# Redesigning a minibinder for a 3-hydroxyacyl-ACP dehydratase

The starting design is a 65-residue, four-helix minibinder set against 3-hydroxyacyl-ACP dehydratase from Mucilaginibacter. All structures and binding outcomes here come from models, and none has been measured.

Target sequence: MPVNNNDLFHVLRIDKLDGMIVAKLGIDRDSEILKGHFPGHPVVPGACMLQVVKDVLEDSLGTTLRLKKADHLKFMSLVDPTERETVQLEIVYRDAGQEETFVTAKVSADENICFKLQCTFVKI

Starting design: MTPKEYFEKEFGGDIEKLKKYYEKYFKKFGIDFEEIEKALIEENPEENPEEYLEKLMELFFGPPQ

Modelled complex:
Amino acid sequence: MPVNNNDLFHVLRIDKLDGMIVAKLGIDRDSEILKGHFPGHPVVPGACMLQVVKDVLEDSLGTTLRLKKADHLKFMSLVDPTERETVQLEIVYRDAGQEETFVTAKVSADENICFKLQCTFVKI
Amino acid sequence: MTPKEYFEKEFGGDIEKLKKYYEKYFKKFGIDFEEIEKALIEENPEENPEEYLEKLMELFFGPPQ
């Protein structure tokens, strides 16, 4: 699973279509990253949501990516690890020329969108 | 405790202390915050420190409650 650098998310199910990835992610309530963010009050960090988009995409494409620009990034609601066991990740991506990949992604809990991202990655 | 209260209590409201702490913290888990900051922030933090702080707080703690 592509989340070896933090143990917060693990892939429970992944469906890959041309230009689209849909994944169900499990949340580890005992993850070390939650202990420091912030002490006594575990909340899924916004940075972790962005990171999991990158990690899942890198694994699915078999490439290493660098985030070039985020055109739109919005945190719609908190993901509380004590209330949620899973979230859904959707990634839509396309070639943007010059080793660039344009990405639109969202993370949702049930019907509620928690995180939206539009960005450009560069293949390294 | 709210993220705002935590920021004031533990970092004295100092944006650079907050940033340095969480940059170091997230790096342990493979998150390159410098990469994220470069991609997200078109504004000069010295010119628009309030807007810069708002983006940092959302990135670290999620939307304001």

The binder's first helix rests on target F38 and P39, and its second lays aromatic side chains around target I33 and H37. The third runs along target L50, K54 and the strand residues from R66 to L73. The fourth hydrogen-bonds through its backbone to target G46 and A47, while the tail reaches target F75, S77 and L78. All mutations are in the binder.

## I36Y/F60I

What comes of changing one residue each in helices 3 and 4? Predicted binding is improved, and both mutations are kept. I36 touches only target L50, whereas Y36 also packs against target Q51 and L67 and hydrogen-bonds to Q51. Position 60 keeps its backbone hydrogen bond to target H37. Tyrosine's longer reach and polar tip plausibly suit this mixed surface, though the two mutations share the credit.

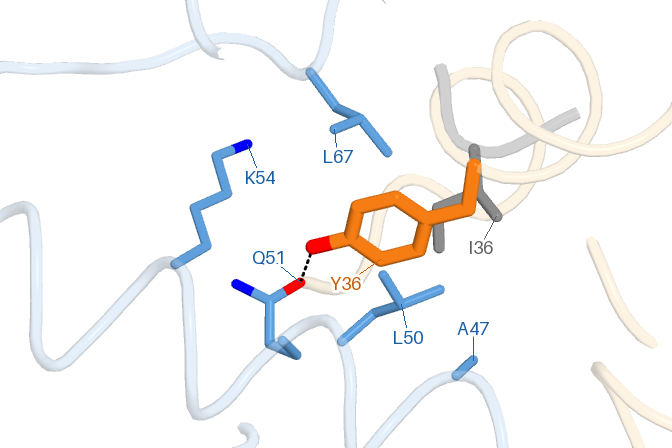
I36Y beside target L50, Q51 and L67, with the old side chain gray, the new one orange and target residues blue. Only one of the repeated predictions is pictured each time, with dashes for its possible hydrogen bonds; the description keeps to bonds found in a majority of the models.

## F26M

How does methionine compare with phenylalanine in helix 2? Computed binding goes down, so F26 stays. The ring packs against target I33, P45 and A47, while methionine retains only P45. A flexible chain may fill this nonpolar patch less reliably than a flat ring.

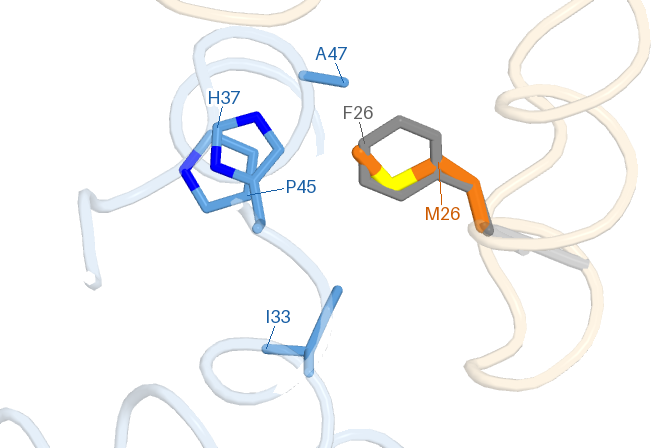
F26M with target I33, H37, P45 and A47.

## M1D/F29L/I60N/P63W

What happens when mutations span the chain from end to end? Predicted affinity is much lower, and all four are dropped. D1 loses the backbone hydrogen bond that M1 makes to target H41. L29 keeps target I33 but trades N5 and E32 for N6. W63 leaves target F75 and S77, touching V43 and L78, while N60 preserves the bond to target H37. No single mutation can be blamed.

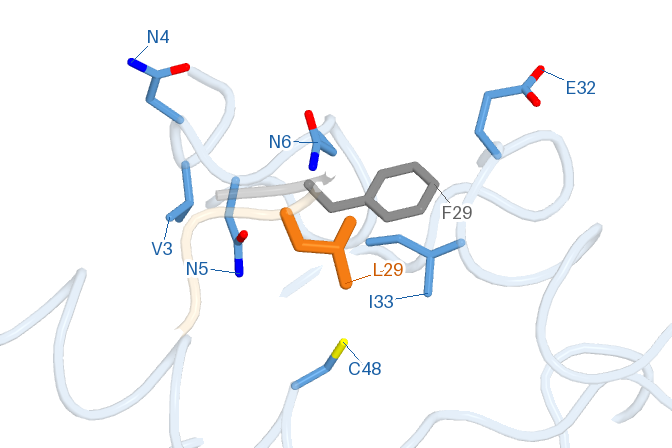
F29L near target N5, N6, E32 and I33.

## F26M/E35M/Y36V/E58K

How does the design respond to changes across three helices? This mutant is inferior by the score and is set aside. M35 adds packing but gives up the salt bridge to target K54 and the hydrogen bond to the backbone of target L67. V36 no longer reaches target Q51 or L67, and K58 only grazes target F75. The lost polar links may matter. M26 keeps all three of the ring's partners here, so its earlier loss of contacts depends on context.

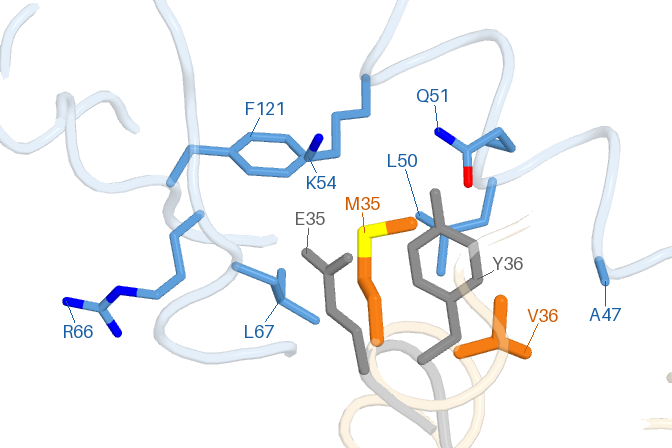
E35M and Y36V with target L50, Q51, K54, R66 and L67.

## D32Q/Y36E

What if an acid is removed before helix 3 and another added within it? Predicted binding is reduced, and neither mutation is kept. Q32 gains a backbone hydrogen bond to target Q51, which D32 only brushes. E36 bonds to that residue's backbone and touches target A47 and L50, but lacks tyrosine's packing on Q51 and L67. A charge beside nonpolar residues may be a poor substitute for the ring.

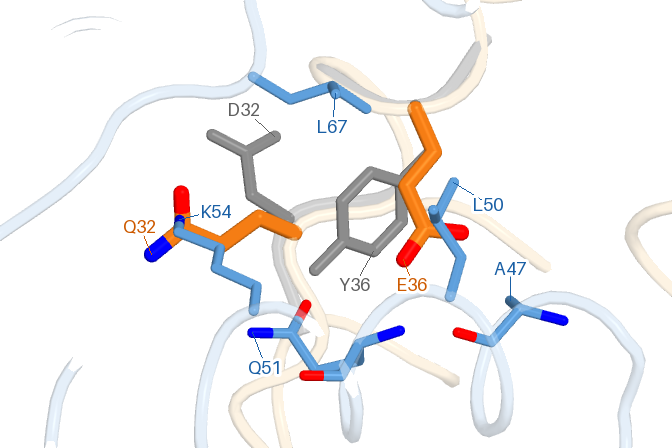
D32Q and Y36E near target A47, L50, Q51 and L67.

## P63V

What does valine do in place of a tail proline? Computed binding goes up, making this the best design so far. P63 touches target F75, S77 and L78, and V63 only L78. However, binder P64 now settles on target F75 and M76, and binder D32 forms a salt bridge with target R66. Removing proline's backbone constraint may let the tail sit more comfortably.

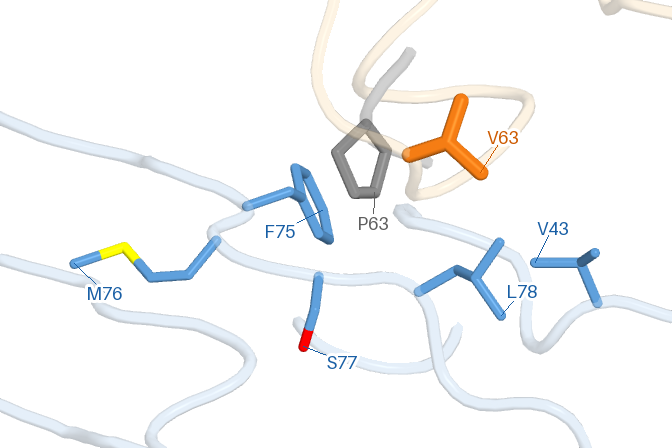
P63V beside target F75, M76, S77 and L78.

## K28N

Does the charge at position 28 in helix 2 matter? Predicted binding is essentially unchanged, and K28 stays. Lysine only skims target N5, and asparagine has no lasting contact, so this position appears to contribute little.

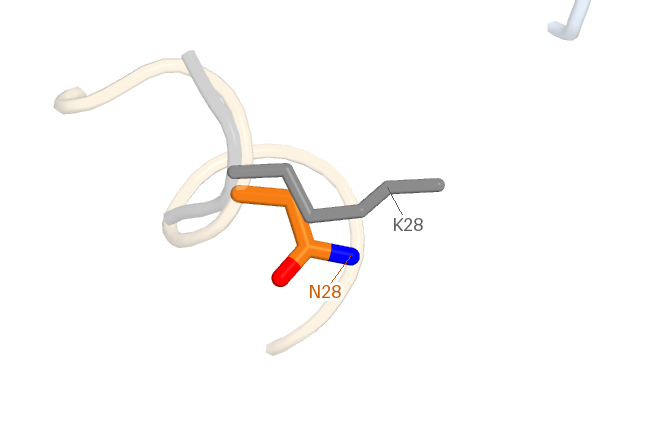
K28N, with no target residue close enough to be drawn.

## F29K

What about lysine in place of the neighboring phenylalanine? Predicted affinity is about the same, and the mutation is not adopted. Both side chains pack against target E32 and I33. Lysine's hydrocarbon stem can apparently stand in for the ring at this edge of the interface.

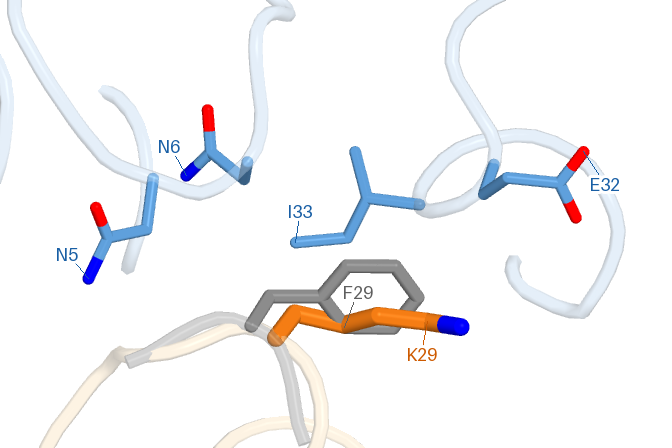
F29K with target N5, N6, E32 and I33.

## F61K

How does the same swap fare at the end of helix 4? Predicted affinity is lower, so F61 is retained. Phenylalanine packs against target H37 and F38, but lysine keeps only F38. Binder P3 also loses target F38, and the salt bridge from binder D32 to target R66 disappears. These aromatic target residues may prefer a ring to a charged neighbor.

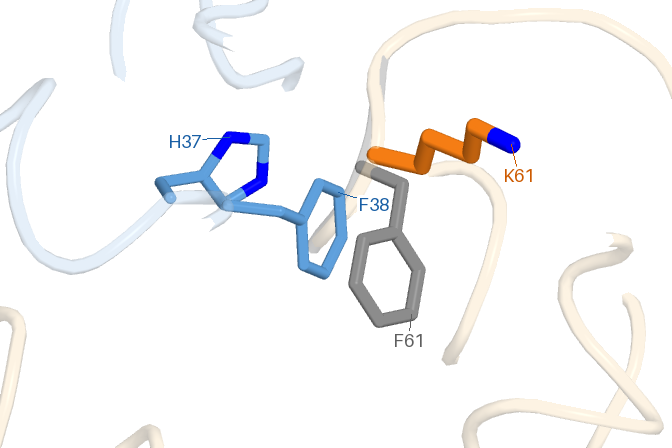
F61K next to target H37 and F38.

## I31V

What follows from trimming one carbon in the loop between helices 2 and 3? The mutant is superior by the score and becomes the best design so far. I31 rests on target Q51, while V31 rests on target A47. Binder D32 gives up target R66, hydrogen-bonds to Q51 through both backbone and side chain, and forms a salt bridge with target K54. The smaller residue probably makes room for this polar network.

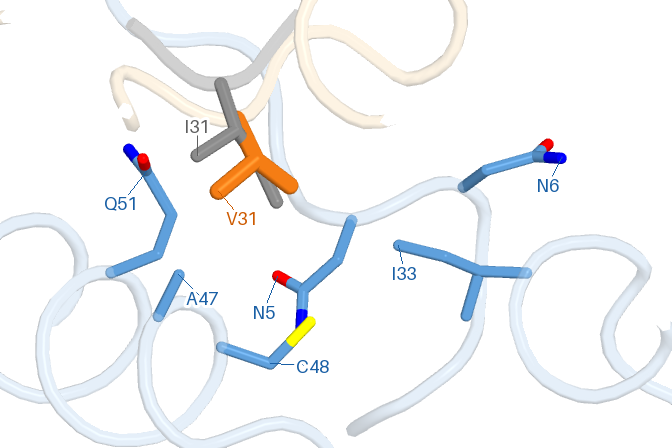
I31V near target A47, C48 and Q51.

## Y22T/E35Q/L40E/E58M

What results from reshuffling polar and nonpolar residues in helices 2 to 4? Computed binding goes down sharply, and the set is discarded. T22 loses tyrosine's hydrogen bond to the backbone of target G36. Q35 keeps target R66 and L67 but cannot form the salt bridge to target K54, which binder D32 also loses. E40 abandons most of leucine's packing on target A70 and L73. M58 adds a contact with target L73, apparently too little to offset these combined losses.

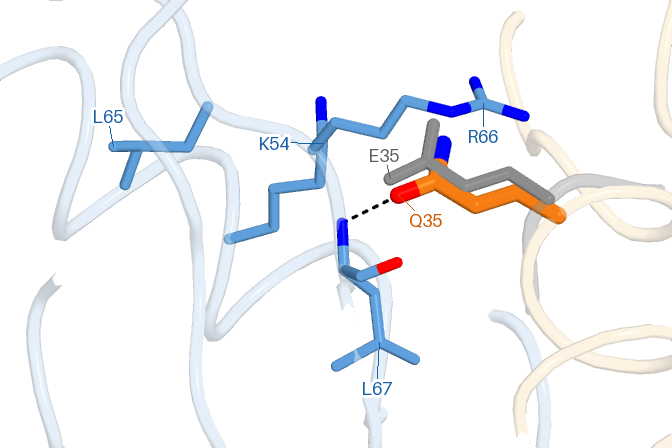
E35Q with target K54, R66 and L67.

## F26Y

What does a hydroxyl on the ring at position 26 do? Predicted binding is effectively unchanged, and F26 remains. Tyrosine keeps target I33 and A47 and exchanges P45 for packing and a hydrogen bond with target H37. Meanwhile binder I60 loses its own bond to H37, so gains and losses may cancel.

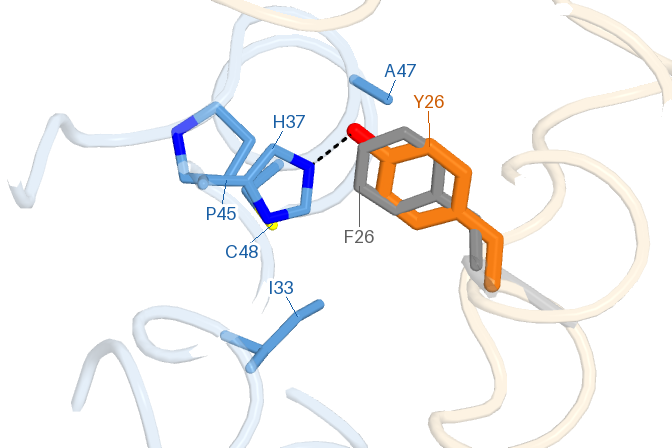
F26Y among target I33, H37, P45 and A47.

## L18A/F29Y/E47L/Y52R

How do two mutations in helix 2, one in a loop and one in helix 4 combine? Predicted affinity is higher, and all four are carried forward. Y29 touches target E32 and I33 just as F29 does, and positions 18, 47 and 52 have no steady target contact before or after. Elsewhere, binder Y22, Y25 and E43 gain contacts with target H37, E32 and K69 respectively, while binder F61 loosens from H37. The mutated residues' own contacts do not explain the result.

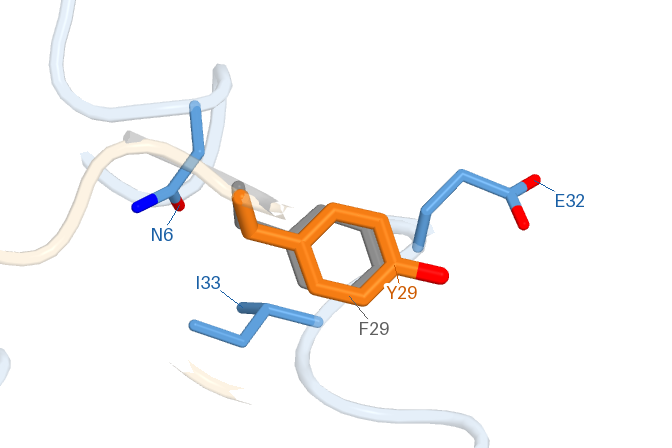
F29Y beside target N6, E32 and I33.

## Y36I/G62N

What happens when position 36 reverts to isoleucine and the tail's glycine gains a side chain? Predicted binding is greatly reduced, and both mutations are rejected. I36 keeps target A47 and L50 but loses Q51, K54 and L67. N62 hydrogen-bonds to the backbone of target V44 and packs on F75 and L78, where glycine only grazes. Yet binder E58 loses its packing on target L73 and its bond to F75. Crowding at 62, the missing tyrosine, or both could be responsible.

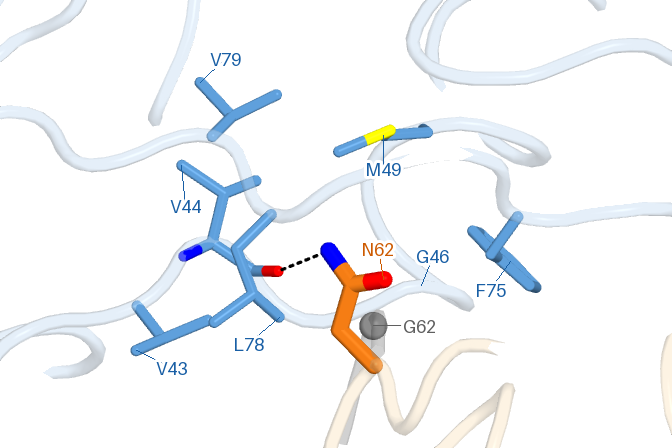
G62N near target V43, V44, G46, F75 and L78.

## V31H/Y36N/F61E/V63Y

How does the design take four more polar side chains? This mutant is far inferior by the score and is dropped. H31 moves from target A47 to C48 and Q51, and N36 retains only target L50. Position 61 makes glancing contacts before and after, and Y63 keeps target L78. Binder D32 and E35 both lose their salt bridges to target K54, suggesting that the mutations jointly unsettle the start of helix 3.

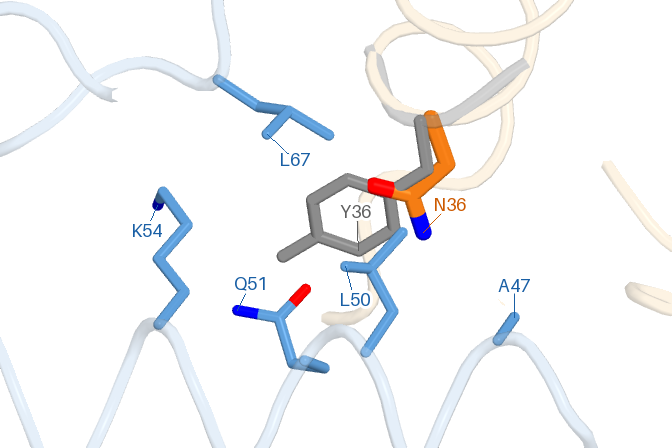
Y36N with target A47, L50, Q51, K54 and L67.

## F26I

How does a branched aliphatic residue fare at position 26? Computed binding goes down, and phenylalanine stays. Isoleucine loses target I33 and P45 and scarcely reaches A47, while binder D32 loses its salt bridge to target K54. Together with the methionine and tyrosine results, this suggests that the site wants an aromatic ring rather than just any hydrophobic group.

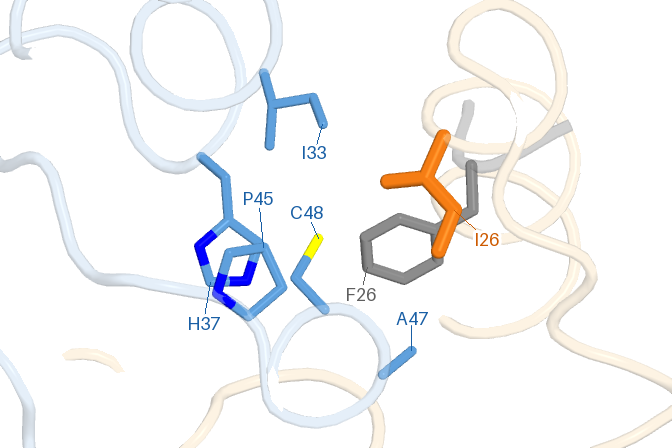
F26I near target I33, P45 and A47.

## Y22A

What is the effect of cutting Y22 in helix 2 back to alanine? Predicted affinity is lower, so the tyrosine is kept. Y22 hydrogen-bonds to the backbone of target G36 and packs against target H37, and alanine does neither. Binder Y25 also loses its bond to target E32. The long side chain probably helps anchor this helix.

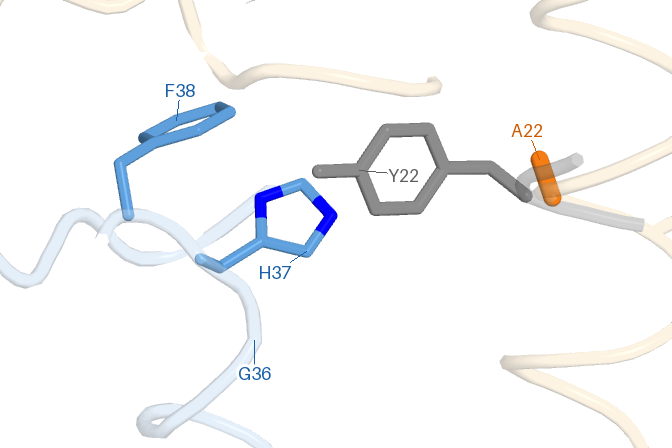
Y22A beside target G36, H37 and F38.

## What the predictions favor

The best design overall carries L18A/F29Y/I31V/I36Y/E47L/Y52R/F60I/P63V. It is far superior to the start by the score, and its interface is predicted with confidence.

Final design: MTPKEYFEKEFGGDIEKAKKYYEKYFKKYGVDFEEYEKALIEENPELNPEERLEKLMELIFGVPQ

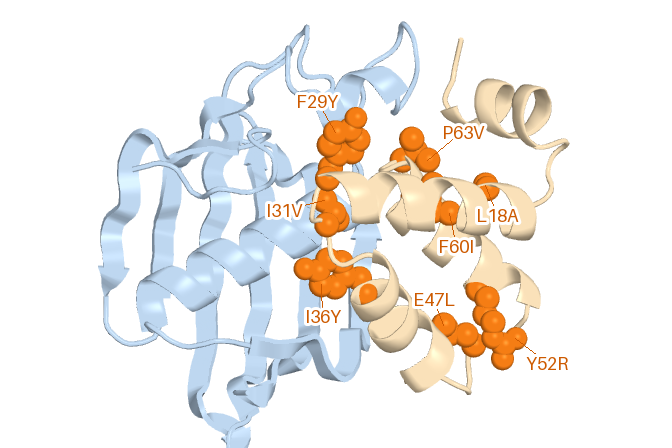
The final complex, with the target pale blue, the binder pale orange and side chains that differ from the start as orange spheres.

The predictions favor aromatic residues on binder helix 2: a ring at 26 over target I33 and A47, and tyrosines at 22 and 25 that hydrogen-bond to the target backbone around G36. Binder positions 28 and 29 are more tolerant.

Around target Q51 and K54, they favor a small valine at binder position 31, acids at 32 and 35, and a tyrosine at 36 that spans target A47 to L67. Every mutant that replaces this tyrosine has lower predicted affinity, although each also carries other mutations. Binder L40 supplies nonpolar packing on target A70 and L73, and positions 58 to 60 contribute backbone hydrogen bonds. In the tail, valine is preferred to proline at 63, with P64 lying on target F75 to L78.

The predictions argue against a non-aromatic residue at binder position 26, alanine at 22 and lysine at 61. On the weaker evidence of combined mutants, they also discourage removing the acid at 35, charging position 40, enlarging G62 or placing a bulky ring at 63.